Researcher: The target is a Pseudovibrio type VI secretion lipoprotein of the VC_A0113 family: MPVMITTTVIADKELNQNAEGMSTPVQVKIFYLTSDAEFKTHDFFTLFEKGDQVLGKNLLDMKEVFIAPGKIMKVAVKVDPSVAFVAVLGAFRKVDTGTWSSVIMVPNNKPSSLIAYLSKLEITLQPDKTVKEGWFY

The starting minibinder is: MSRRGARFQYRAANDLFDARDAREARRRLREIARTDAFREAMRAYRASGSRRAARRFFENLREALKEFFGDLFSRRDFSPLYRALR

Structure prediction before any mutation:
């Protein structure tokens, strides 16, 4: 039976600043995985370009959004209960100098609520602590 | 999938969001659609079987431009890009 994973994507006002210091939107990809091993071995452009190909059978779903500075959006997906990891990447202007990806383990066969927080050139995943059910550290 | 196609998406999105307003962003979009780099990227998407993914990117980009600059972007503004993916 599919389970719900809800990721709240939150972008700080200082986000993906260009050479003039202006904050700009970031493309975010969210990967729903049975294993994080392949995700961790590939560079940004390989995952951005060919994530579905290189992740293969371990990738059970993928979602893509743009998030603008200072905005919040929710991405709710019903996934196969074998999903054990959620990974995110952000297509920041300077992927070599920032933290462009993050991975977190999620419980099998239970709902999860996550926060993907973006600020400057970094993206992180963490449990949504405002939701008590379906998620443990 | 071709490196040129993926790097094109990355560079194009950042270039468009660097525009000072929606009017300049639309101008940049039209100029991008006339470049050799764009034609090469579209050929790569067709050759690699990535048309659906590329179309999804353009749809997401159009909505993001509309949200960021205001309600000035239409499917018509993206029509050359969608046609190139057929």
């Amino acid at each position: 039976m599919p389970v719900m994973i809800t990721t709240t994507v939150i972008a700080d006002k200082e986000l993906n600043q260009n050479a003039e210091g202006m904050s700009t939107p970031v493309q975010v990809k969210i990967f729903y995985l049975t294993s994080d091993a392949e995700f961790k071995t590939h560079d940004f452009f390989t995952l951005f370009e060919k994530g579905d190909q290189v992740l293969g059978k371990n990738l059970l779903d993928m979602k893509e959004v743009f998030i603008a500075p200072g905005k919040i959006m929710k991405v709710a997906v019903k996934v196969d209960p074998s999903v054990a990891f959620v990974a995110v990447l952000g297509a920041f202007r300077k992927v070599d100098t920032g933290t462009w990806s993050s991975v977190i383990m999620v419980p099998n066969n239970k709902p999860s609520s996550l926060i993907a927080y973006l600020s400057k050139l970094e993206i992180t995943l963490q449990p949504d602590k405002t939701v008590k059910e379906g998620w443990f550290y | 999938m071709s490196r040129r196609g993926a790097r094109f998406q990355y560079r194009a999105a950042n270039d468009l969001f660097d525009a000072r307003d929606a009017r300049e962003a639309r101008r940049r979009l039209r100029e991008i659609a006339r470049t050799d780099a764009f034609r090469e990227a579209m050929r790569a998407y067709r050759a690699s079987g990535s048309r659906r993914a590329a179309r999804r990117f353009f749809e997401n980009l159009r909505e993001a431009l509309k949200e960021f600059f205001g309600d000035l972007f239409s499917r018509r503004d993206f029509s050359p890009l969608y046609r190139a993916l057929r």

Modeller: All structures and outcomes here are computed rather than measured, so real binding may differ.

Researcher: Does A6K with F17W make the binder bind better?

Modeller: No, predicted binding is worse. Lysine keeps alanine's contact with target Glu49, and tryptophan lies against target Thr24, Pro25 and Phe66 as phenylalanine does. Elsewhere, binder Phe57 loses target Gln27, while binder Glu67 gains a salt bridge to target Lys71. These shifts don't clearly explain the loss.

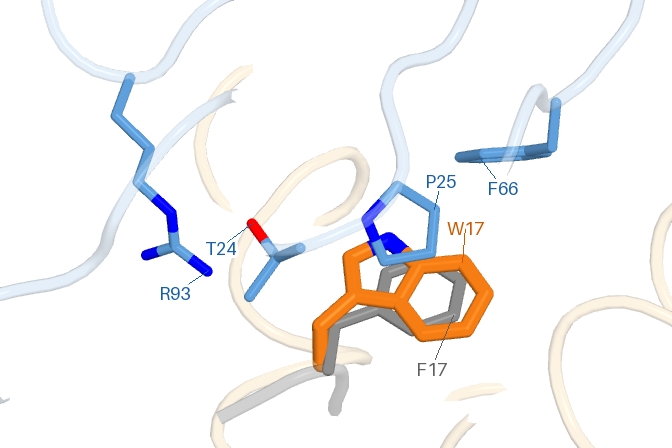
F17W beside target Thr24, Pro25 and Phe66, with the old side chain gray, the new one orange and target residues blue. These views use one predicted model apiece and draw its polar contacts as dashes; only those that persist from model to model count as bonds in the text.

Researcher: Is D15V with F69Y likely to gain or lose affinity?

Modeller: Neither; predicted affinity roughly holds. Neither position steadily touches the target, before or after. The starting design remains the parent sequence.

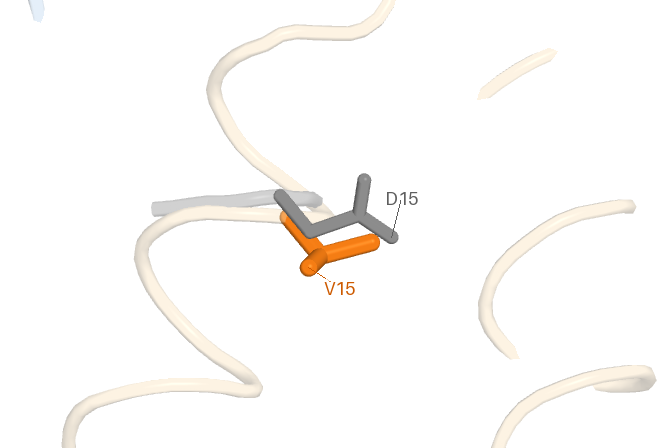
D15V, with no target residue close enough to draw.

Researcher: Does Y10R with F68H reduce binding?

Modeller: Yes, modelled binding falls. Arginine keeps tyrosine's hydrogen bonds to the backbone of target Phe92 and Arg93, but loses its packing against Phe45 and Arg93. Binder Phe68 covers target Thr24, Pro25 and Pro69, whereas histidine reaches only Pro25. Either loss could matter.

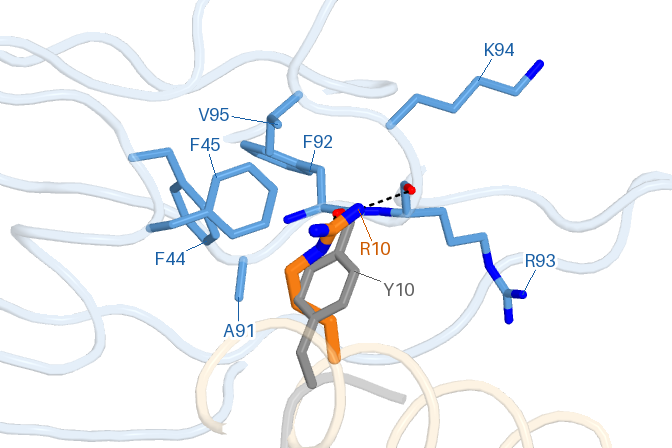
Y10R among target Phe44, Phe45, Phe92 and Arg93.

Researcher: Does the A33P and R86E variant bind less or more avidly than the parent sequence?

Modeller: About equally, by prediction, and it isn't kept. These positions, in the binder's second helix and at its tail, make no lasting target contact in either form.

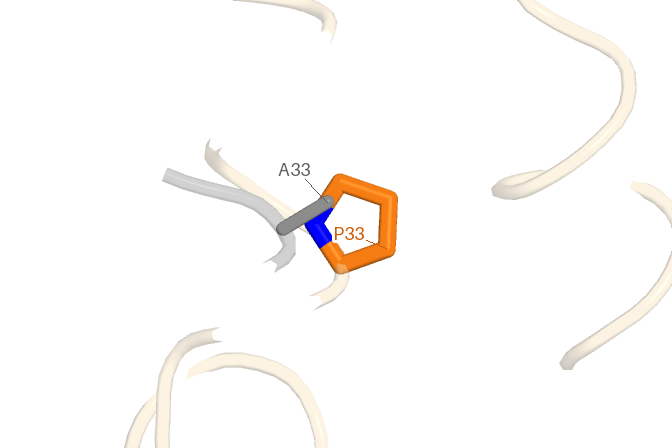
A33P, with no target residue within drawing range.

Researcher: Do F17V, L61I and F68M make a weaker or stronger partner?

Modeller: A far weaker one is predicted. The original residues together cover target Thr24, Pro25, Phe66 and Pro69. Removing both aromatic rings may undo that hydrophobic fit, but the variant can't be placed reliably, so its contacts are unknown.

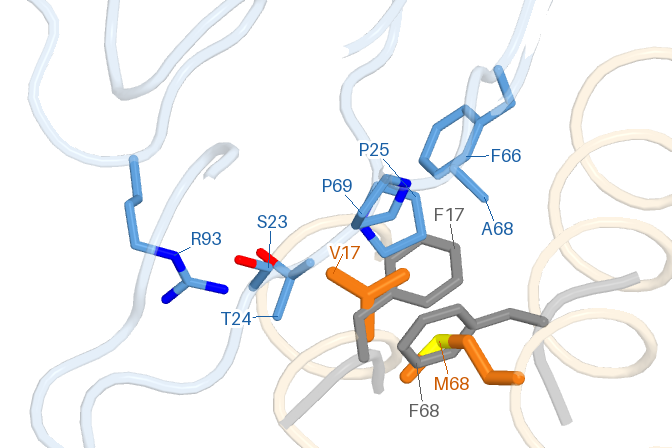
F17V and F68M near target Thr24, Pro25, Phe66 and Pro69.

Researcher: Does S2T with L61P hurt or help?

Modeller: It hurts computed binding badly, leaving no dependable bound arrangement. Binder Ser2 has no steady contact, but Leu61, in the fourth helix, rests on target Phe66. Proline lacks the backbone hydrogen that a helix needs, making it the likelier cause.

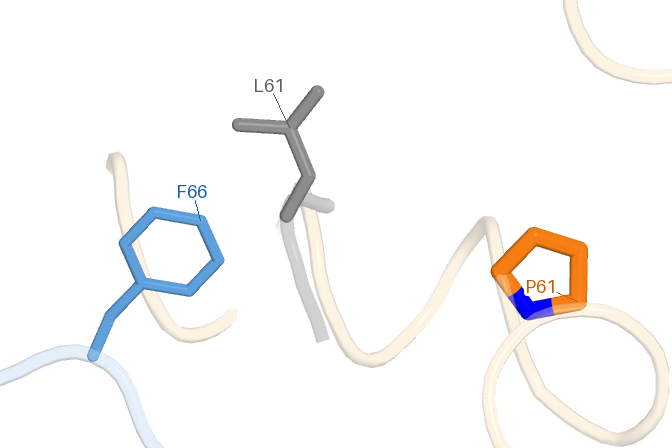
L61P beside target Phe66, overlaid on the parent sequence's pose.

Researcher: Does S2V with F68D improve binding?

Modeller: No, predicted binding is far worse. Valine picks up target Lys50, but aspartate only grazes Pro25 in the target patch that phenylalanine covers. Binder Ala13 also loses target Phe66. A short, charged side chain probably suits those nonpolar proline rings poorly.

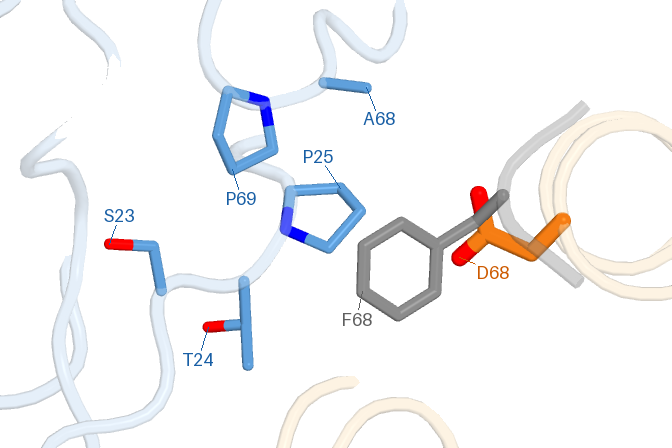
F68D beside target Thr24, Pro25 and Pro69.

Researcher: Should R7Y, A64W and E67W together gain or lose affinity?

Modeller: A large loss is expected. Position 7 gives up target Phe45 and just brushes Glu49. Binder Trp64 adds target Pro25 and Ala68 to its Phe66 contact, and binder Trp67 lies on target Ala68 and Lys71. Yet binder Ala13 loses target Phe66, so the added bulk may disturb how the first helix sits.

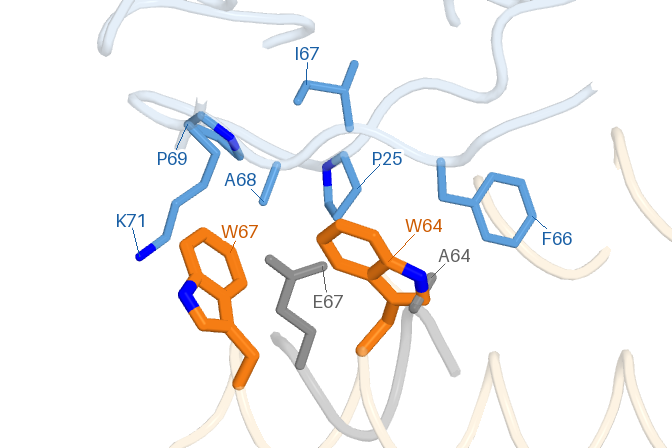
A64W and E67W near target Pro25, Phe66, Ala68 and Lys71.

Researcher: Does M1H with F68Q reduce binding?

Modeller: Yes, a reduction is predicted. Position 1 has no steady contact either way. Glutamine at 68 keeps target Pro25 but loses Thr24 and Pro69, again suggesting that this patch prefers a broad, largely nonpolar ring.

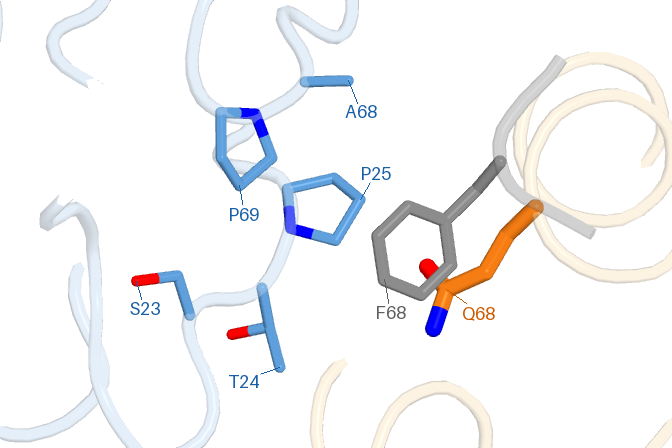
F68Q beside target Thr24, Pro25 and Pro69.

Researcher: Does the F17Q and R56H variant bind less or more avidly?

Modeller: Far less avidly in the prediction, with no trustworthy placement. Binder Arg56 only skims target Glu64, whereas binder Phe17 sits against target Thr24, Pro25 and Phe66. Replacing that ring with a polar amide is the more plausible cause.

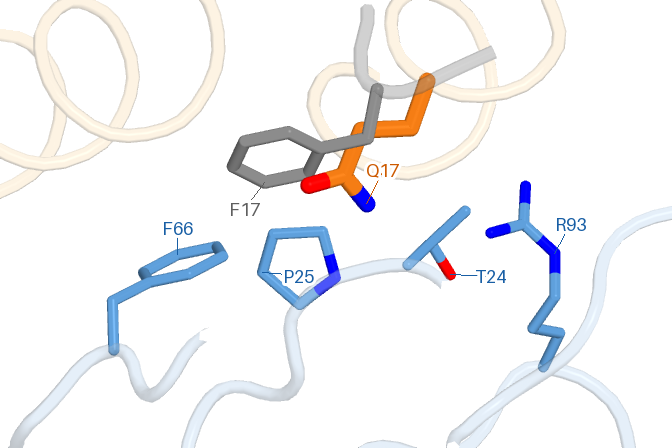
F17Q near target Thr24, Pro25 and Phe66.

Researcher: Is the Y10R and E67V variant a weaker or stronger partner?

Modeller: Stronger, as modelled, and it becomes the parent sequence. Binder Arg10 meets target Phe44 and Phe48 and keeps the hydrogen bond to Phe92's backbone, though tyrosine's other contacts go. Valine settles against target Lys71, which glutamate hardly reaches. Since Y10R also appears in a losing variant, valine may supply the gain, but neither change is tested alone.

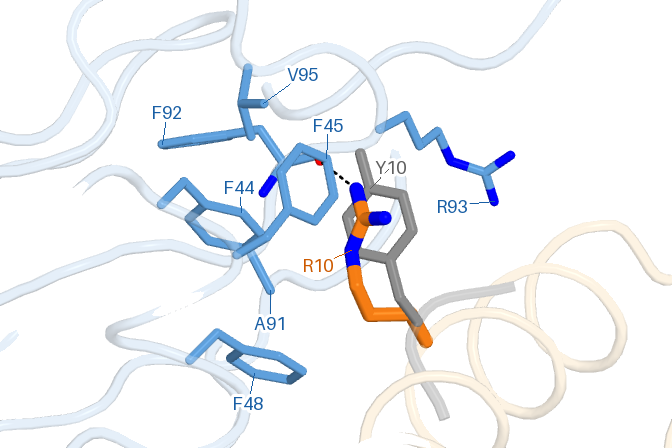
Y10R among target Phe44, Phe45, Phe48 and Phe92.

Researcher: Say whether A6K with F57L hurts or helps.

Modeller: It greatly hurts predicted binding. In the parent sequence, Ala6 touches target Phe48 and Glu49, and binder Phe57 lies on target Gln27 and Phe66. Leucine may fill that space poorly, or lysine may fit badly; the variant's position is too uncertain to tell.

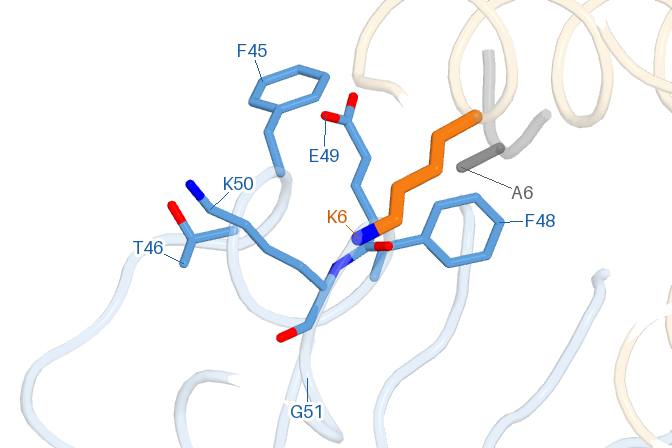
A6K near target Phe48 and Glu49, overlaid on the parent sequence's pose.

Researcher: Does Q9I with V67E make it bind better?

Modeller: No, computed binding drops sharply. Isoleucine can't make glutamine's hydrogen bond to target Gln27. Glutamate still touches target Lys71, but without a salt bridge. Binder Phe68 also loses target Pro69, and binder Arg56 comes near the like-charged target Lys63. Either change could be responsible.

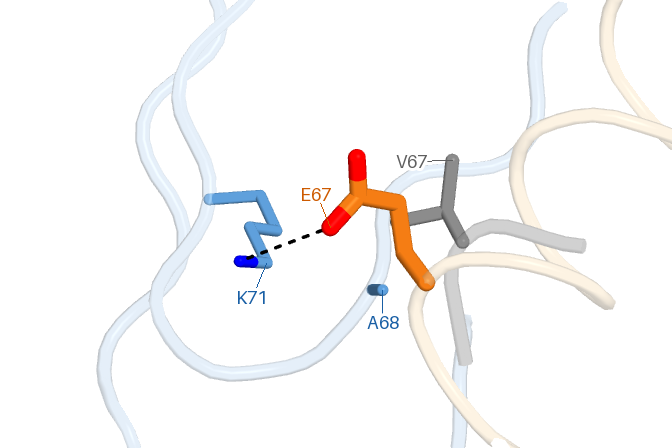
V67E beside target Ala68 and Lys71.

Researcher: Do R3A, A6R and F68Y reduce binding?

Modeller: No, they increase predicted binding, and all three enter the parent sequence. Binder Ala3 keeps target Glu49 and adds Lys50. Binder Arg6 retains target Phe48 and Glu49 and forms a salt bridge with Glu64, despite the target's positive Lys29 nearby. Tyrosine preserves the ring contacts at 68 and adds a hydrogen bond to target Ser23's backbone. Both new polar links plausibly contribute.

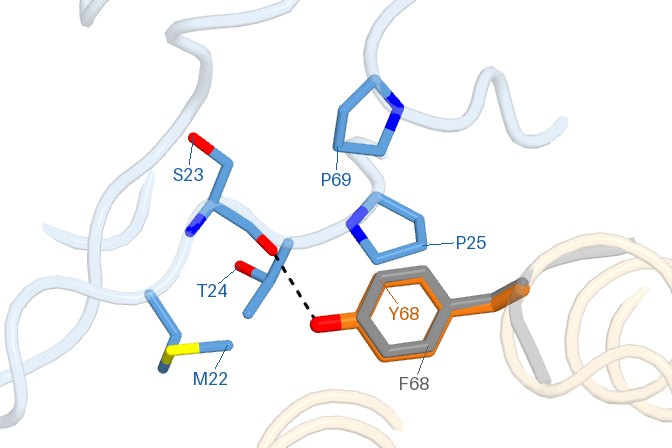
F68Y beside target Ser23, Thr24, Pro25 and Pro69.

Researcher: Is V67G with Y68L likely to gain or lose affinity?

Modeller: It is expected to lose a great deal. Glycine scarcely reaches target Lys71, valine's partner. Leucine keeps only target Pro25, losing Thr24, Pro69 and the Ser23 hydrogen bond, so hydrophobicity alone seems insufficient. Glycine may also loosen the helix.

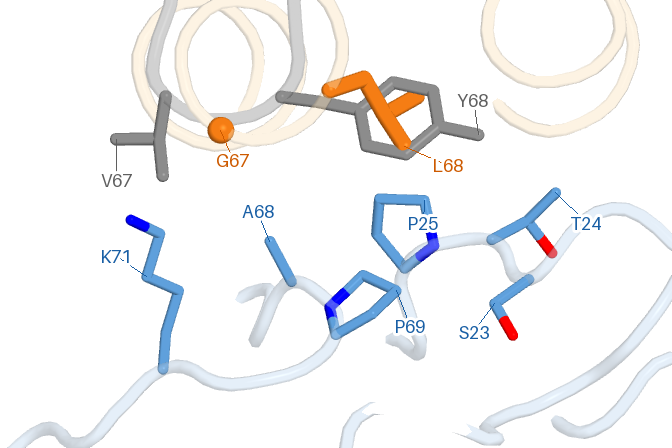
V67G and Y68L near target Ser23, Pro25, Pro69 and Lys71.

Researcher: Does the R6K and Y68F variant bind less or more avidly?

Modeller: Much less avidly, by prediction, and no reliable complex emerges. Phenylalanine lacks the hydroxyl for bonding to target Ser23, and the shorter lysine may miss target Glu64. Earlier parent sequences dock with Phe68, while every variant with Lys6 loses, which casts suspicion on lysine without isolating it.

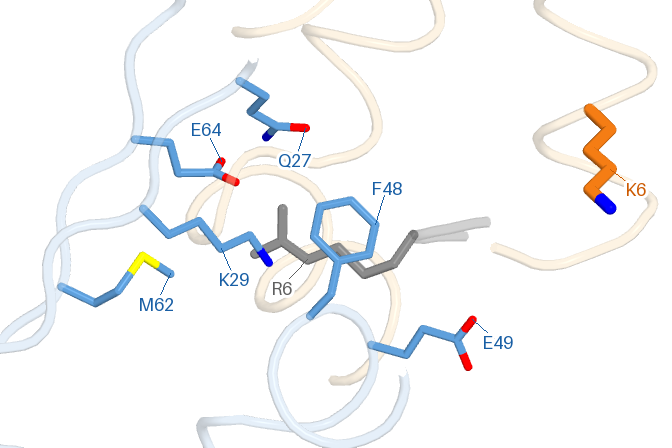
R6K near target Lys29, Phe48, Glu49 and Glu64, overlaid on the parent sequence's pose.

Researcher: Do R4V and L81Y make a weaker or stronger partner?

Modeller: A stronger one is predicted, and both are kept. These positions, in the binder's first and fifth helices, have no steady target contact before or after, so contacts don't explain the gain.

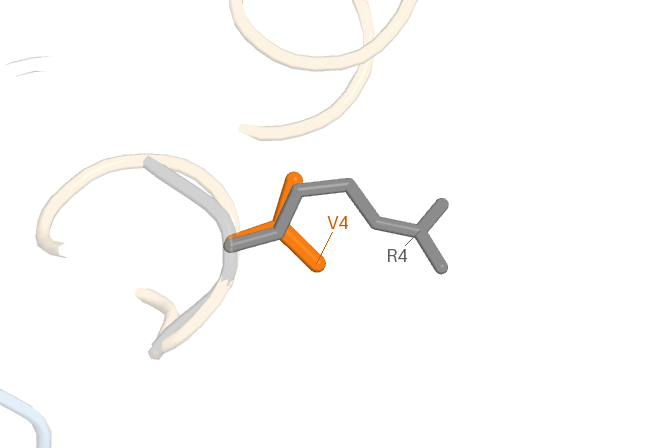
R4V, with no target residue near enough to show.

Researcher: Which design is best overall?

Modeller: That variant, which carries R3A, R4V, A6R, Y10R, E67V, F68Y and L81Y. It has a confidently modelled interface and is predicted to bind far better than the start: MSAVGRRFQRRAANDLFDARDAREARRRLREIARTDAFREAMRAYRASGSRRAARRFFENLREALKVYFGDLFSRRDFSPYYRALR

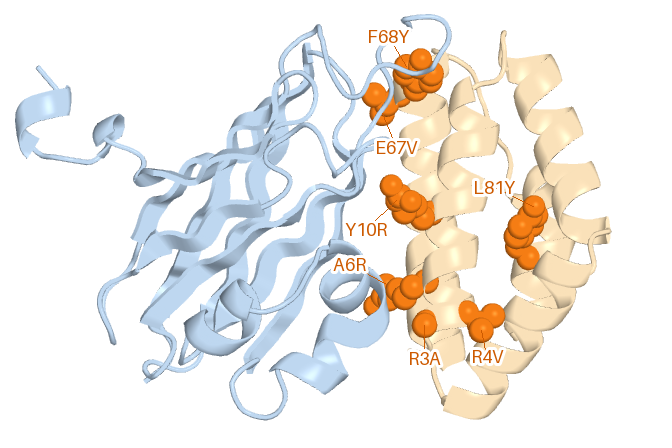
The final complex, with the target pale blue, the binder pale orange and side chains that differ from the start as orange spheres.

Researcher: What does this target want from a binder?

Modeller: The predictions favor hydrophobic cover over target Thr24, Pro25, Phe66 and Pro69, supplied by the binder's first and fourth helices. That means aromatic Phe17, Phe57 and Tyr68, alongside Leu61 and small Ala13 and Ala64, with binder Val67 against target Lys71.

Around that core, they favor polar links from binder to target: Tyr68 to Ser23's backbone, Arg10 to Phe92's backbone, Asn14 and Asp18 to Arg93, Arg6 to Glu64, and Arg7 to Glu49.

Because the changes come in groups, individual preferences are inferred. With that caution, the predictions disfavor replacing binder Phe17, putting smaller or nonaromatic residues at 68, lysine at 6, proline or glycine in the fourth helix's contact face, and paired tryptophans at 64 and 67.